# Reshaping a nanobody against an E. coli leucine-rich repeat protein

A tyrosine on the last strand of the target, a leucine-rich repeat protein from Escherichia coli, lay beneath both CDR1 and CDR3 of the starting nanobody. All structures and outcomes here came from computational prediction, and none was measured.

Target sequence: MLPTSQLRPSGTFYSNSAETSAGIKSEITPTQIEEARAIGRLYIKDCDIEYLPQLPNEITSVTIENCNNLTTLTGLPVNTQNLSVINCEKLQITDIPSTVKIYILN

Starting nanobody: QVQLVETGGGLVQAGGSLRLSCATSGFTSDFWVLGWYRQAPGKERELVASITFSGSINYADSVKGRFTISRDNAKNTISLEMNSLKPDDTAVYYCNIVDLDNNNEENWGQGTQVTVSS

The predicted pose of the binder on its target:
């Protein structure tokens, strides 16, 4: 059992959203897709895409935040285990396999 | 094991202020949502304020302009500054953290009572 006091100093509260959320983005770039493939996690914030691009099956965790033109999750990677949707006004969350753990915050 | 401990509750007159704090320990994920919820007697628990790992903040309409959520990364704490308190704000206030990297697991504190007298 790992001690609870062993939180990595840089890990729990060190995400600096202000520095990572500059501007509204119009696409998910190939570099971002490759980074997501490599770590197994896709995180999208402040992007005005209307639909997901083709995404690698290595991605198992997807977090989508403040993407207010996204309407569907068609294209969600088939091996997704965790889906988190935060402040996505138009997004319809339908036809998602029951094996996906979904968290929604509006 | 994730632990959340709320402090700062108490009795205050309408128009007054309180500052709640939520101390976290045992949490290791980089992707999370921290929230303050409240539950008054006979009511469902409702979201009051949230802050994400990215710094995005959301407030319930009933508290906008009166409550401020903030975090202190050095102390692993998140605070709720509550101003212009009304009797309708009387509730048990809970903090919660959702682990977006671990099956969206939710962890809850024990709660702290806030009572606003008229």
């Amino acid at each position: 059992m790992l001690p609870t006091s062993q939180l990595r100093p840089s890990g729990t509260f060190y995400s600096n959203s202000a520095e990572t959320s500059a501007g509204i983005k119009s696409e998910i770039t190939p570099t971002q897709i490759e980074e997501a493939r490599a770590i197994g996690r896709l995180y999208i914030k402040d992007c005005d895409i209307e639909y997901l691009p083709q995404l690698p099956n290595e991605i198992t965790s997807v977090t989508i935040e403040n993407c207010n033109n996204l309407t569907t999750l068609t294209g969600l990677p088939v091996n997704t285990q965790n889906l988190s949707v935060i402040n996505c006004e138009k997004l319809q969350i339908t036809d998602i396999p029951s094996t996906v753990k979904i968290y929604i915050l509006n | 094991q994730v632990q959340l401990v709320e402090t700062g509750g108490g009795l205050v007159q309408a128009g007054g202020s309180l500052r709640l704090s939520c101390a976290t320990s045992g949490f290791t994920s980089d992707f999370w949502v921290l929230g303050w919820y409240r539950q008054a007697p006979g009511k469902e628990r409702e979201l009051v304020a949230s802050i994400t790992f990215s710094g995005s903040i959301n407030y319930a309409d009933s508290v906008k302009g009166r409550f401020t959520i903030s975090r202190d990364n050095a102390k692993n704490t998140i605070s709720l500054e509550m101003n212009s308190l009304k009797p309708d704000d009387t509730a048990v206030y809970y903090c919660n953290i959702v682990d977006l990297d671990n099956n969206n697991e939710e962890n809850w504190g024990q709660g702290t009572q806030v009572t606003v007298s008229s």

Residues are numbered sequentially along each chain, without an antibody scheme. Replacements always refer to the binder. Each variant was built on the template, the best design at that point, and took its place only if predicted to bind better.

## 1. D30N + L34M + D101H

In CDR1, D30 formed a salt bridge with target R8 and L34 rested on target F13, while CDR3's D101 paired with target R41. Relative to the template, the replacements weakened the predicted association. The pose shifted: N30 only grazed target L7 and P9, M34 had no steady contact, and H101 hydrogen-bonded to target R41. Losing both salt bridges probably contributed.

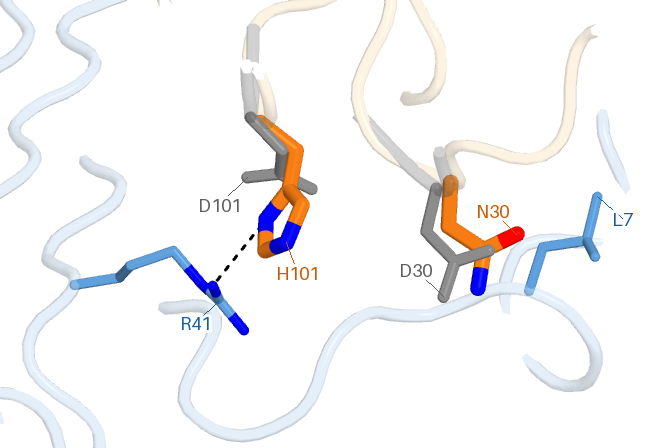
D30N and D101H near target L7 and R41, with the old binder overlaid on the new pose, old side chains gray, new ones orange and target residues blue. The close-ups each come from a single predicted structure, whose polar contacts are dashed; the text follows the consensus of the predictions, so the two can differ.

## 2. N104D

CDR3's N104 hydrogen-bonded to target S84 and the backbone of target L83 and K101, and touched target Y103. The predicted binding was greatly improved, and this variant became the template. D104 exchanged those hydrogen bonds for a salt bridge with target K101. As the pose shifted, binder F31 reached target T63 and binder D101 bonded to target S61. A carboxylate apparently suited the neighboring lysine better than a neutral amide did.

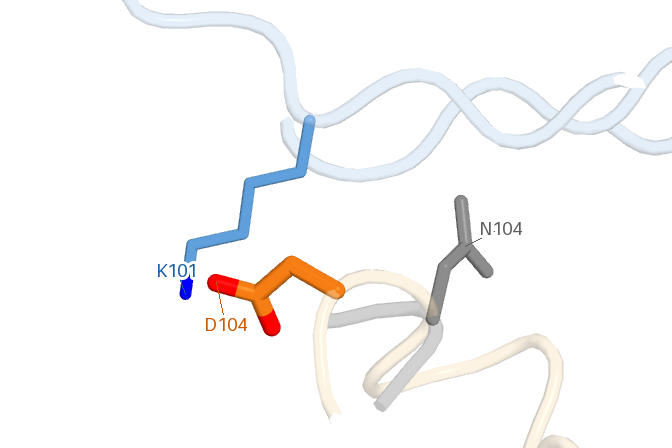
N104D beside target K101, with the old binder overlaid on the new pose.

## 3. G26L

G26 in CDR1 had no steady target contact. Carrying G26L, the binder was predicted to be impaired. L26 found no partner either, but the pose moved, separating binder F31 from target T63 and breaking the hydrogen bond from binder S54 to target Y43. Glycine may have allowed a loop shape that leucine could not adopt.

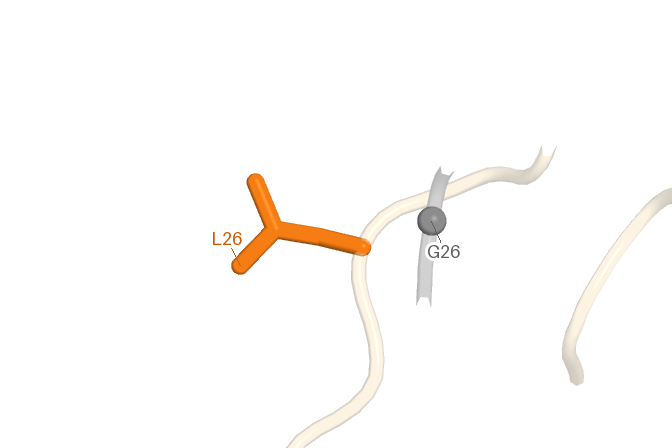
G26L, with no target residue close enough to draw.

## 4. S56T + V98R

CDR2's S56 hydrogen-bonded to target K45, and CDR3's V98 lay against target Y103. The pair strengthened the modelled association and entered the template. T56 bonded to target E65, while R98 kept the tyrosine contact. The pose shifted again, bringing binder T24 and F27 onto target F13. Threonine may have held its hydroxyl more firmly, and arginine can lie along an aromatic ring, but their contributions could not be separated.

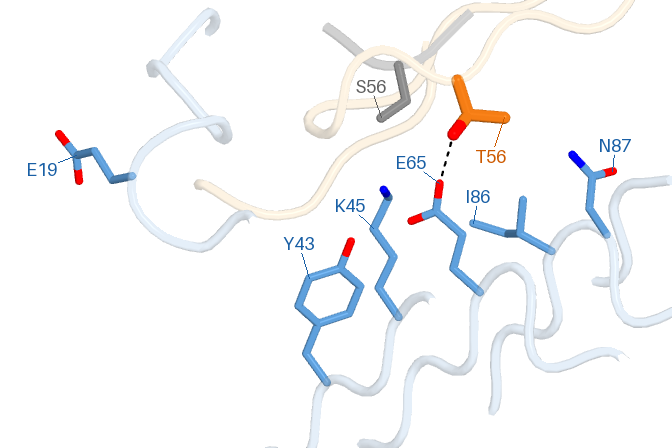
S56T among target Y43, K45, E65, I86 and N87.

## 5. S54I + T56F

Both CDR2 residues hydrogen-bonded to target E65, and S54 also touched target K45. The binding prediction fell far below the template's, and the variant could not be placed reliably. Exchanging two small hydroxyl side chains for larger hydrophobic ones probably deprived the glutamate of partners and crowded a polar patch.

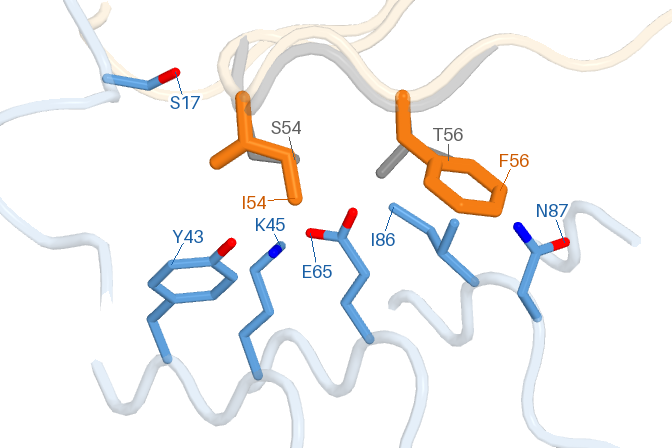
S54I and T56F near target Y43, K45 and E65, with the variant overlaid on the earlier pose.

## 6. L34R + N103L + E105N

Binder L34 and E105 had no steady contacts. CDR3's N103 touched target K101 and Y103 and hydrogen-bonded to target N82, L83, S84 and K101. With these replacements, the binder was predicted to bind better, and all three were carried forward.

L103 retained the backbone hydrogen bond to target N82 and nestled against target N82, K101, I102 and Y103. R34 and N105 made no steady contact. In the shifted pose, binder F31 regained target T63 and binder S54 bonded to target Y43, while binder T24 and F27 left target F13. Leucine's nonpolar fit was a plausible cause, although the other replacements could have acted through charge or loop shape.

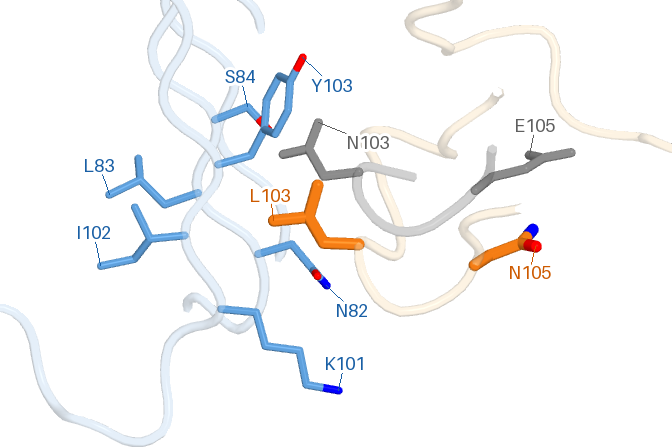
N103L and E105N near target N82, K101, I102 and Y103.

## 7. S54G + L103Q

Binder S54 hydrogen-bonded to target Y43 and E65, and binder L103 occupied the patch between target N82 and Y103. Relative to the template, this pair weakened the computed association. G54 made only glancing contact. Q103 added hydrogen bonds to target L83 and S84 but no longer lay against target I102 or Y103. The new polar contacts apparently did not offset the lost hydroxyl and nonpolar surface.

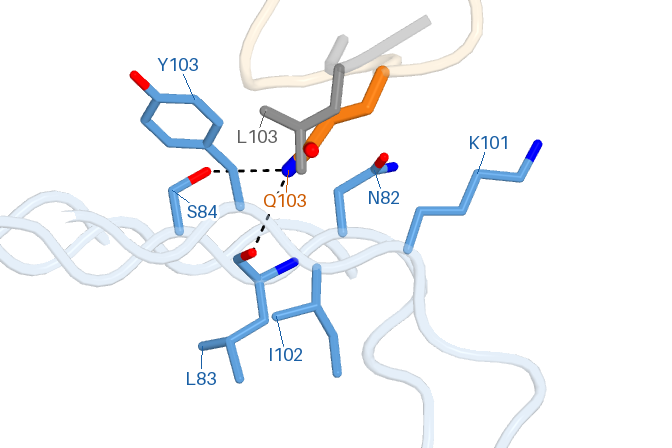
L103Q beside target N82, L83, S84, K101, I102 and Y103.

## 8. F53M + L100N

CDR2's F53 leaned on target Y43, and CDR3's L100 on target Y103. Predicted binding was much weaker, with no trustworthy pose. Flexible methionine and polar asparagine may have covered the two tyrosine rings poorly, though either replacement could have caused most of the loss.

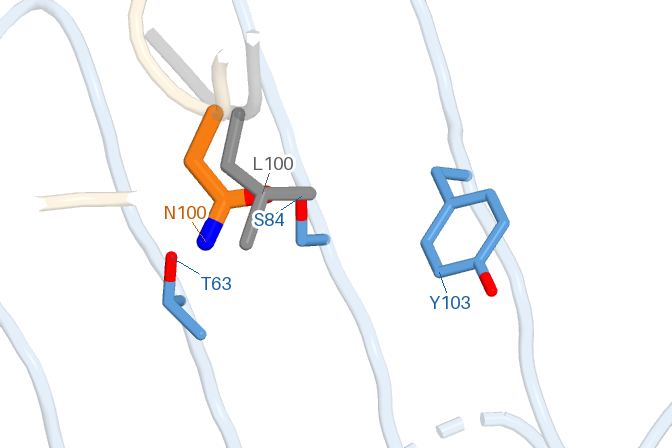
L100N near target T63, S84 and Y103.

## 9. D30I + S54E + L103Y

Binder D30 no longer had a steady partner, S54 bonded to target Y43 and E65, and L103 lay against target N82 and K101 through Y103. Carrying the three replacements, the binder was severely impaired in predicted binding, and its position was uncertain. E54 would have brought a negative charge close to target E65, and tyrosine may have been too bulky for the leucine's place.

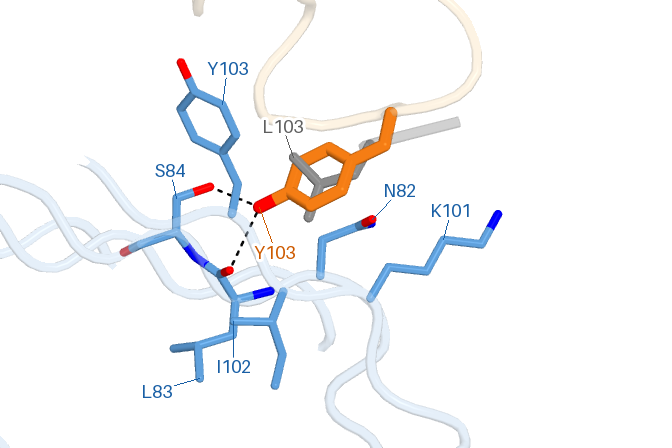
L103Y near target N82, K101, I102 and Y103.

## 10. F31M + S54N + L103R

CDR1's F31 spanned target R41, Y43 and T63, binder S54 bonded to target Y43 and E65, and binder L103 adjoined target K101. The combination sharply weakened the predicted association, and no dependable pose emerged. Repulsion between R103 and the target lysine was one possible cause, alongside loss of the F31 ring and the S54 hydroxyl.

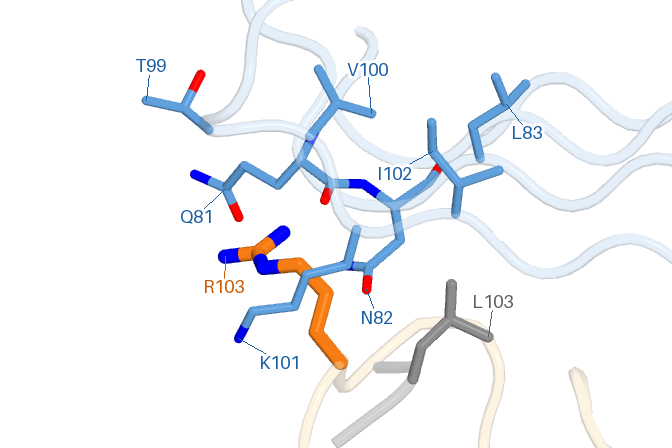
L103R near target N82, K101 and I102, with the variant overlaid on the earlier pose.

## 11. R98V + D104N

Binder R98 touched target Y103 and binder D104 paired with target K101 before both reverted to their starting identities. The binding prediction dropped relative to the template. In a shifted pose, V98 and N104 still touched the same partners, but the salt bridge was gone. This fitted the value of the charge seen in variant 2, without isolating the role of R98.

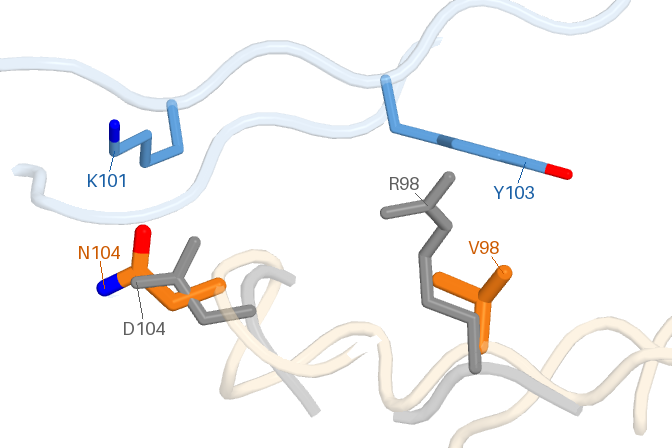
R98V and D104N beside target K101 and Y103.

## 12. F31E + V33I

In CDR1, F31 covered target R41, Y43 and T63, and V33 touched target Y103. With both replaced, the binder was expected to bind less well. I33 preserved the tyrosine contact, whereas E31 left all three partners and touched target R8 instead. Vacating the patch under the aromatic ring was the likelier cost.

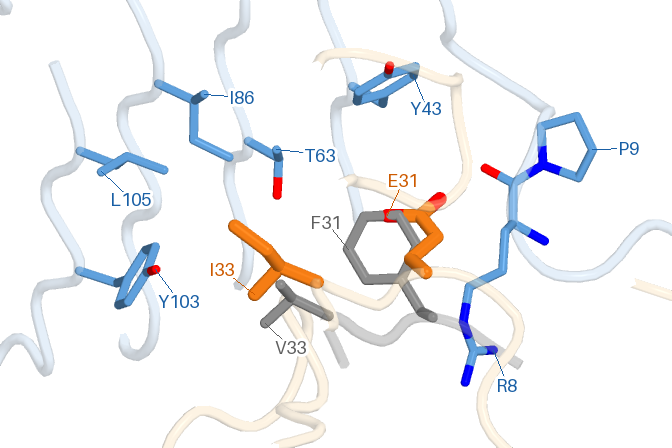
F31E and V33I with target R8, Y43, T63 and Y103.

## 13. L103P

Binder L103 made a backbone hydrogen bond to target N82 and side-chain contacts extending to target I102 and Y103. Proline alone greatly weakened the modelled association. P103 touched only target N82 and K101, and the hydrogen bond disappeared. Proline lacks a backbone NH and restricts the chain, so it probably disrupted the loop's attachment as well as covering less surface.

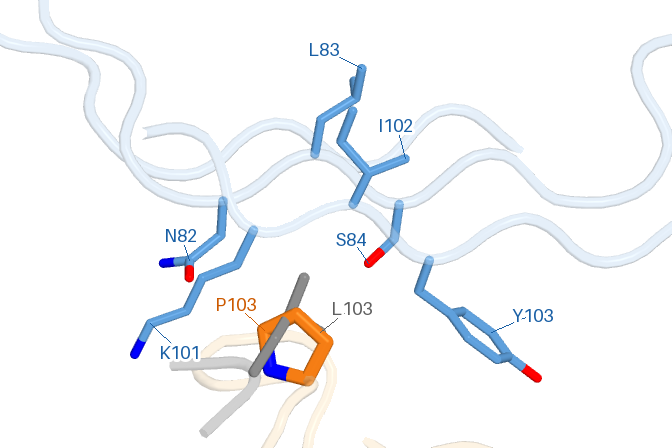
L103P beside target N82, K101, I102 and Y103.

## 14. N58I

CDR2's N58 hydrogen-bonded to target N87 and touched target L105. Predicted binding was essentially unchanged, so the template kept asparagine. I58 rested against target N87, L105 and N106. Added nonpolar contact seemed to compensate for the lost hydrogen bond.

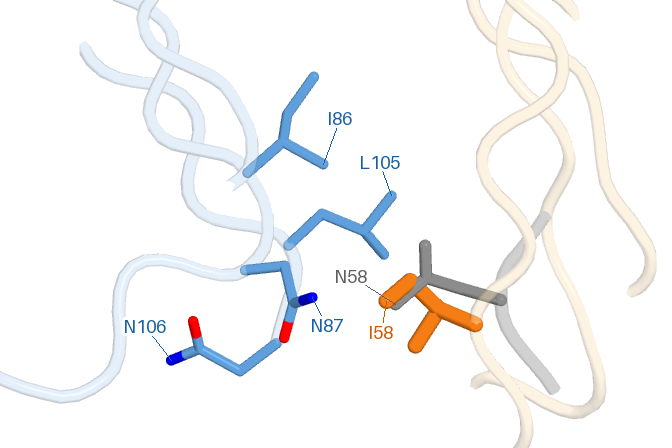
N58I near target I86, N87, L105 and N106.

## 15. I57A

I57 in CDR2 had no steady target contact. Carrying I57A, the binder was impaired in computed binding. A57 had no steady partner either, so the contacts did not explain the result. Isoleucine may have supported CDR2 from within the nanobody.

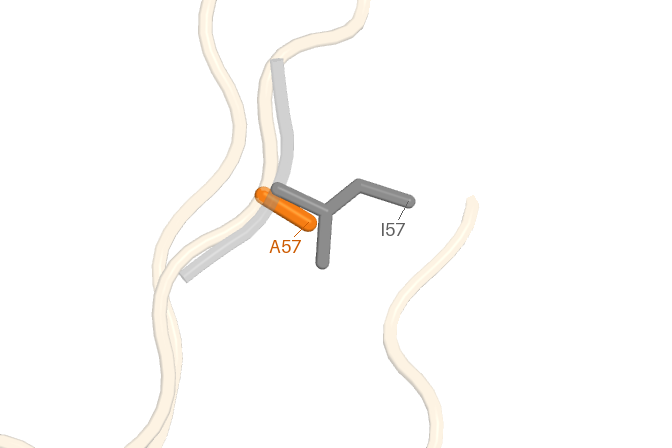
I57A, with no target residue within drawing range.

## 16. D101N + L103Q

Binder D101 formed a salt bridge with target R41 and hydrogen bonds to target S61 and N82, while binder L103 reached target I102 and Y103. The pair weakened the predicted association by a large margin. N101 kept the hydrogen bonds but lost the salt bridge. Q103 gained several hydrogen bonds but left target I102. The drop exceeded that of variant 7, which also carried Q103, suggesting that the charge facing target R41 mattered.

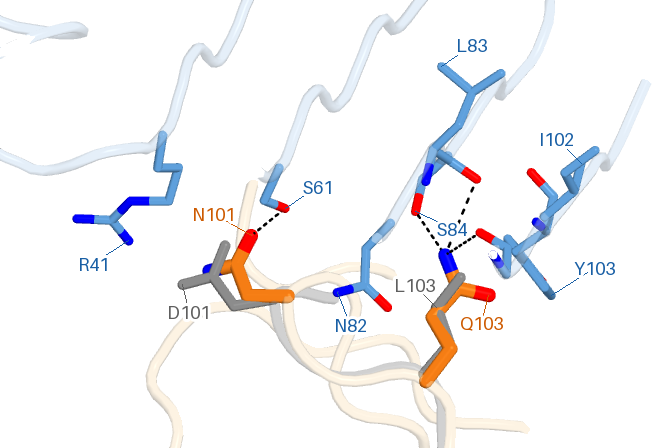
D101N and L103Q among target R41, S61, N82, S84, K101 and Y103.

## 17. N58L + N102D + D104Q

Binder N58 bonded to target N87, N102 only brushed target N82, and D104 paired with target K101. The binding prediction was weaker than the template's. L58 touched the same residues as I58 had, D102 stayed marginal, and Q104 met the lysine without a salt bridge. Since the similar N58I had been neutral, the lost charge pair was the leading suspect.

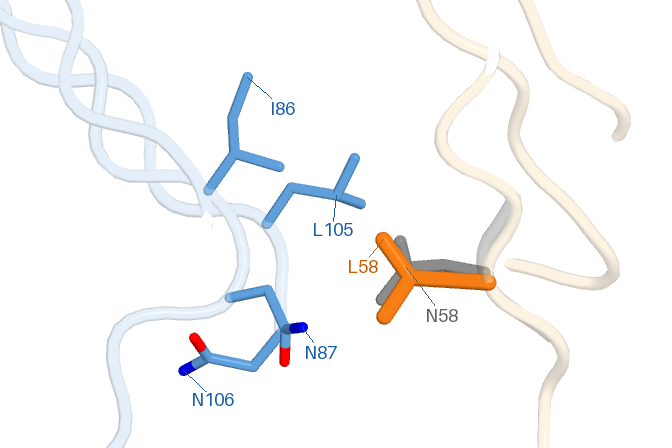
N58L near target I86, N87, L105 and N106.

## 18. S54D + L100W

Binder S54 hydrogen-bonded to target Y43 and E65, and binder L100 sat against target Y103. With this pair, the binder was strongly impaired in predicted binding and had no well-defined placement. Aspartate may have repelled target E65, and tryptophan may have overfilled the space beside the tyrosine.

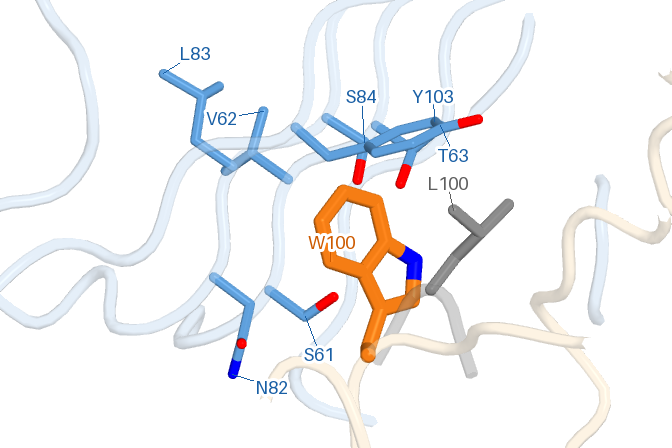
L100W near target S61, T63, S84 and Y103, with the variant overlaid on the earlier pose.

## The resulting design and what the target favors

The best design was variant 6, carrying L34R + S56T + V98R + N103L + N104D + E105N. Its interface was modelled with confidence, and its predicted binding was far better than that of the starting nanobody.

Final sequence: QVQLVETGGGLVQAGGSLRLSCATSGFTSDFWVRGWYRQAPGKERELVASITFSGTINYADSVKGRFTISRDNAKNTISLEMNSLKPDDTAVYYCNIRDLDNLDNENWGQGTQVTVSS

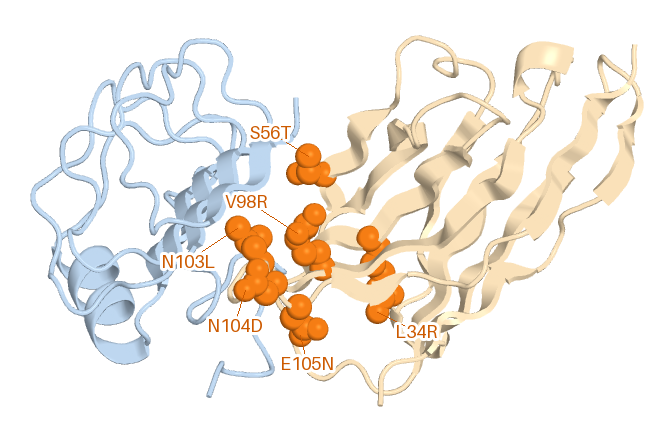
The final complex, with the target pale blue, the binder pale orange and side chains that differ from the start as orange spheres.

The predictions favored two carboxylates in CDR3, D101 facing target R41 and D104 facing target K101, with the latter supported by a single replacement. Between them, they favored leucine at binder 103, with its backbone free to bond to target N82. Around the target's tyrosines, they favored keeping binder F31 and F53 on Y43, and binder V33, R98 and L100 on Y103. Near target E65, the preference was for small hydroxyl side chains, binder S54 and T56. Binder 58 accepted either asparagine or isoleucine.

The predictions disfavored proline at binder 103 and, despite their lack of target contact, G26L and I57A. Variants that neutralized either carboxylate, replaced S54, or put a polar or bulky residue at binder 100 or 103 also fared worse, though always with several replacements at once. Overall, the models favored matched charges and well-fitted nonpolar side chains over additional hydrogen bonds.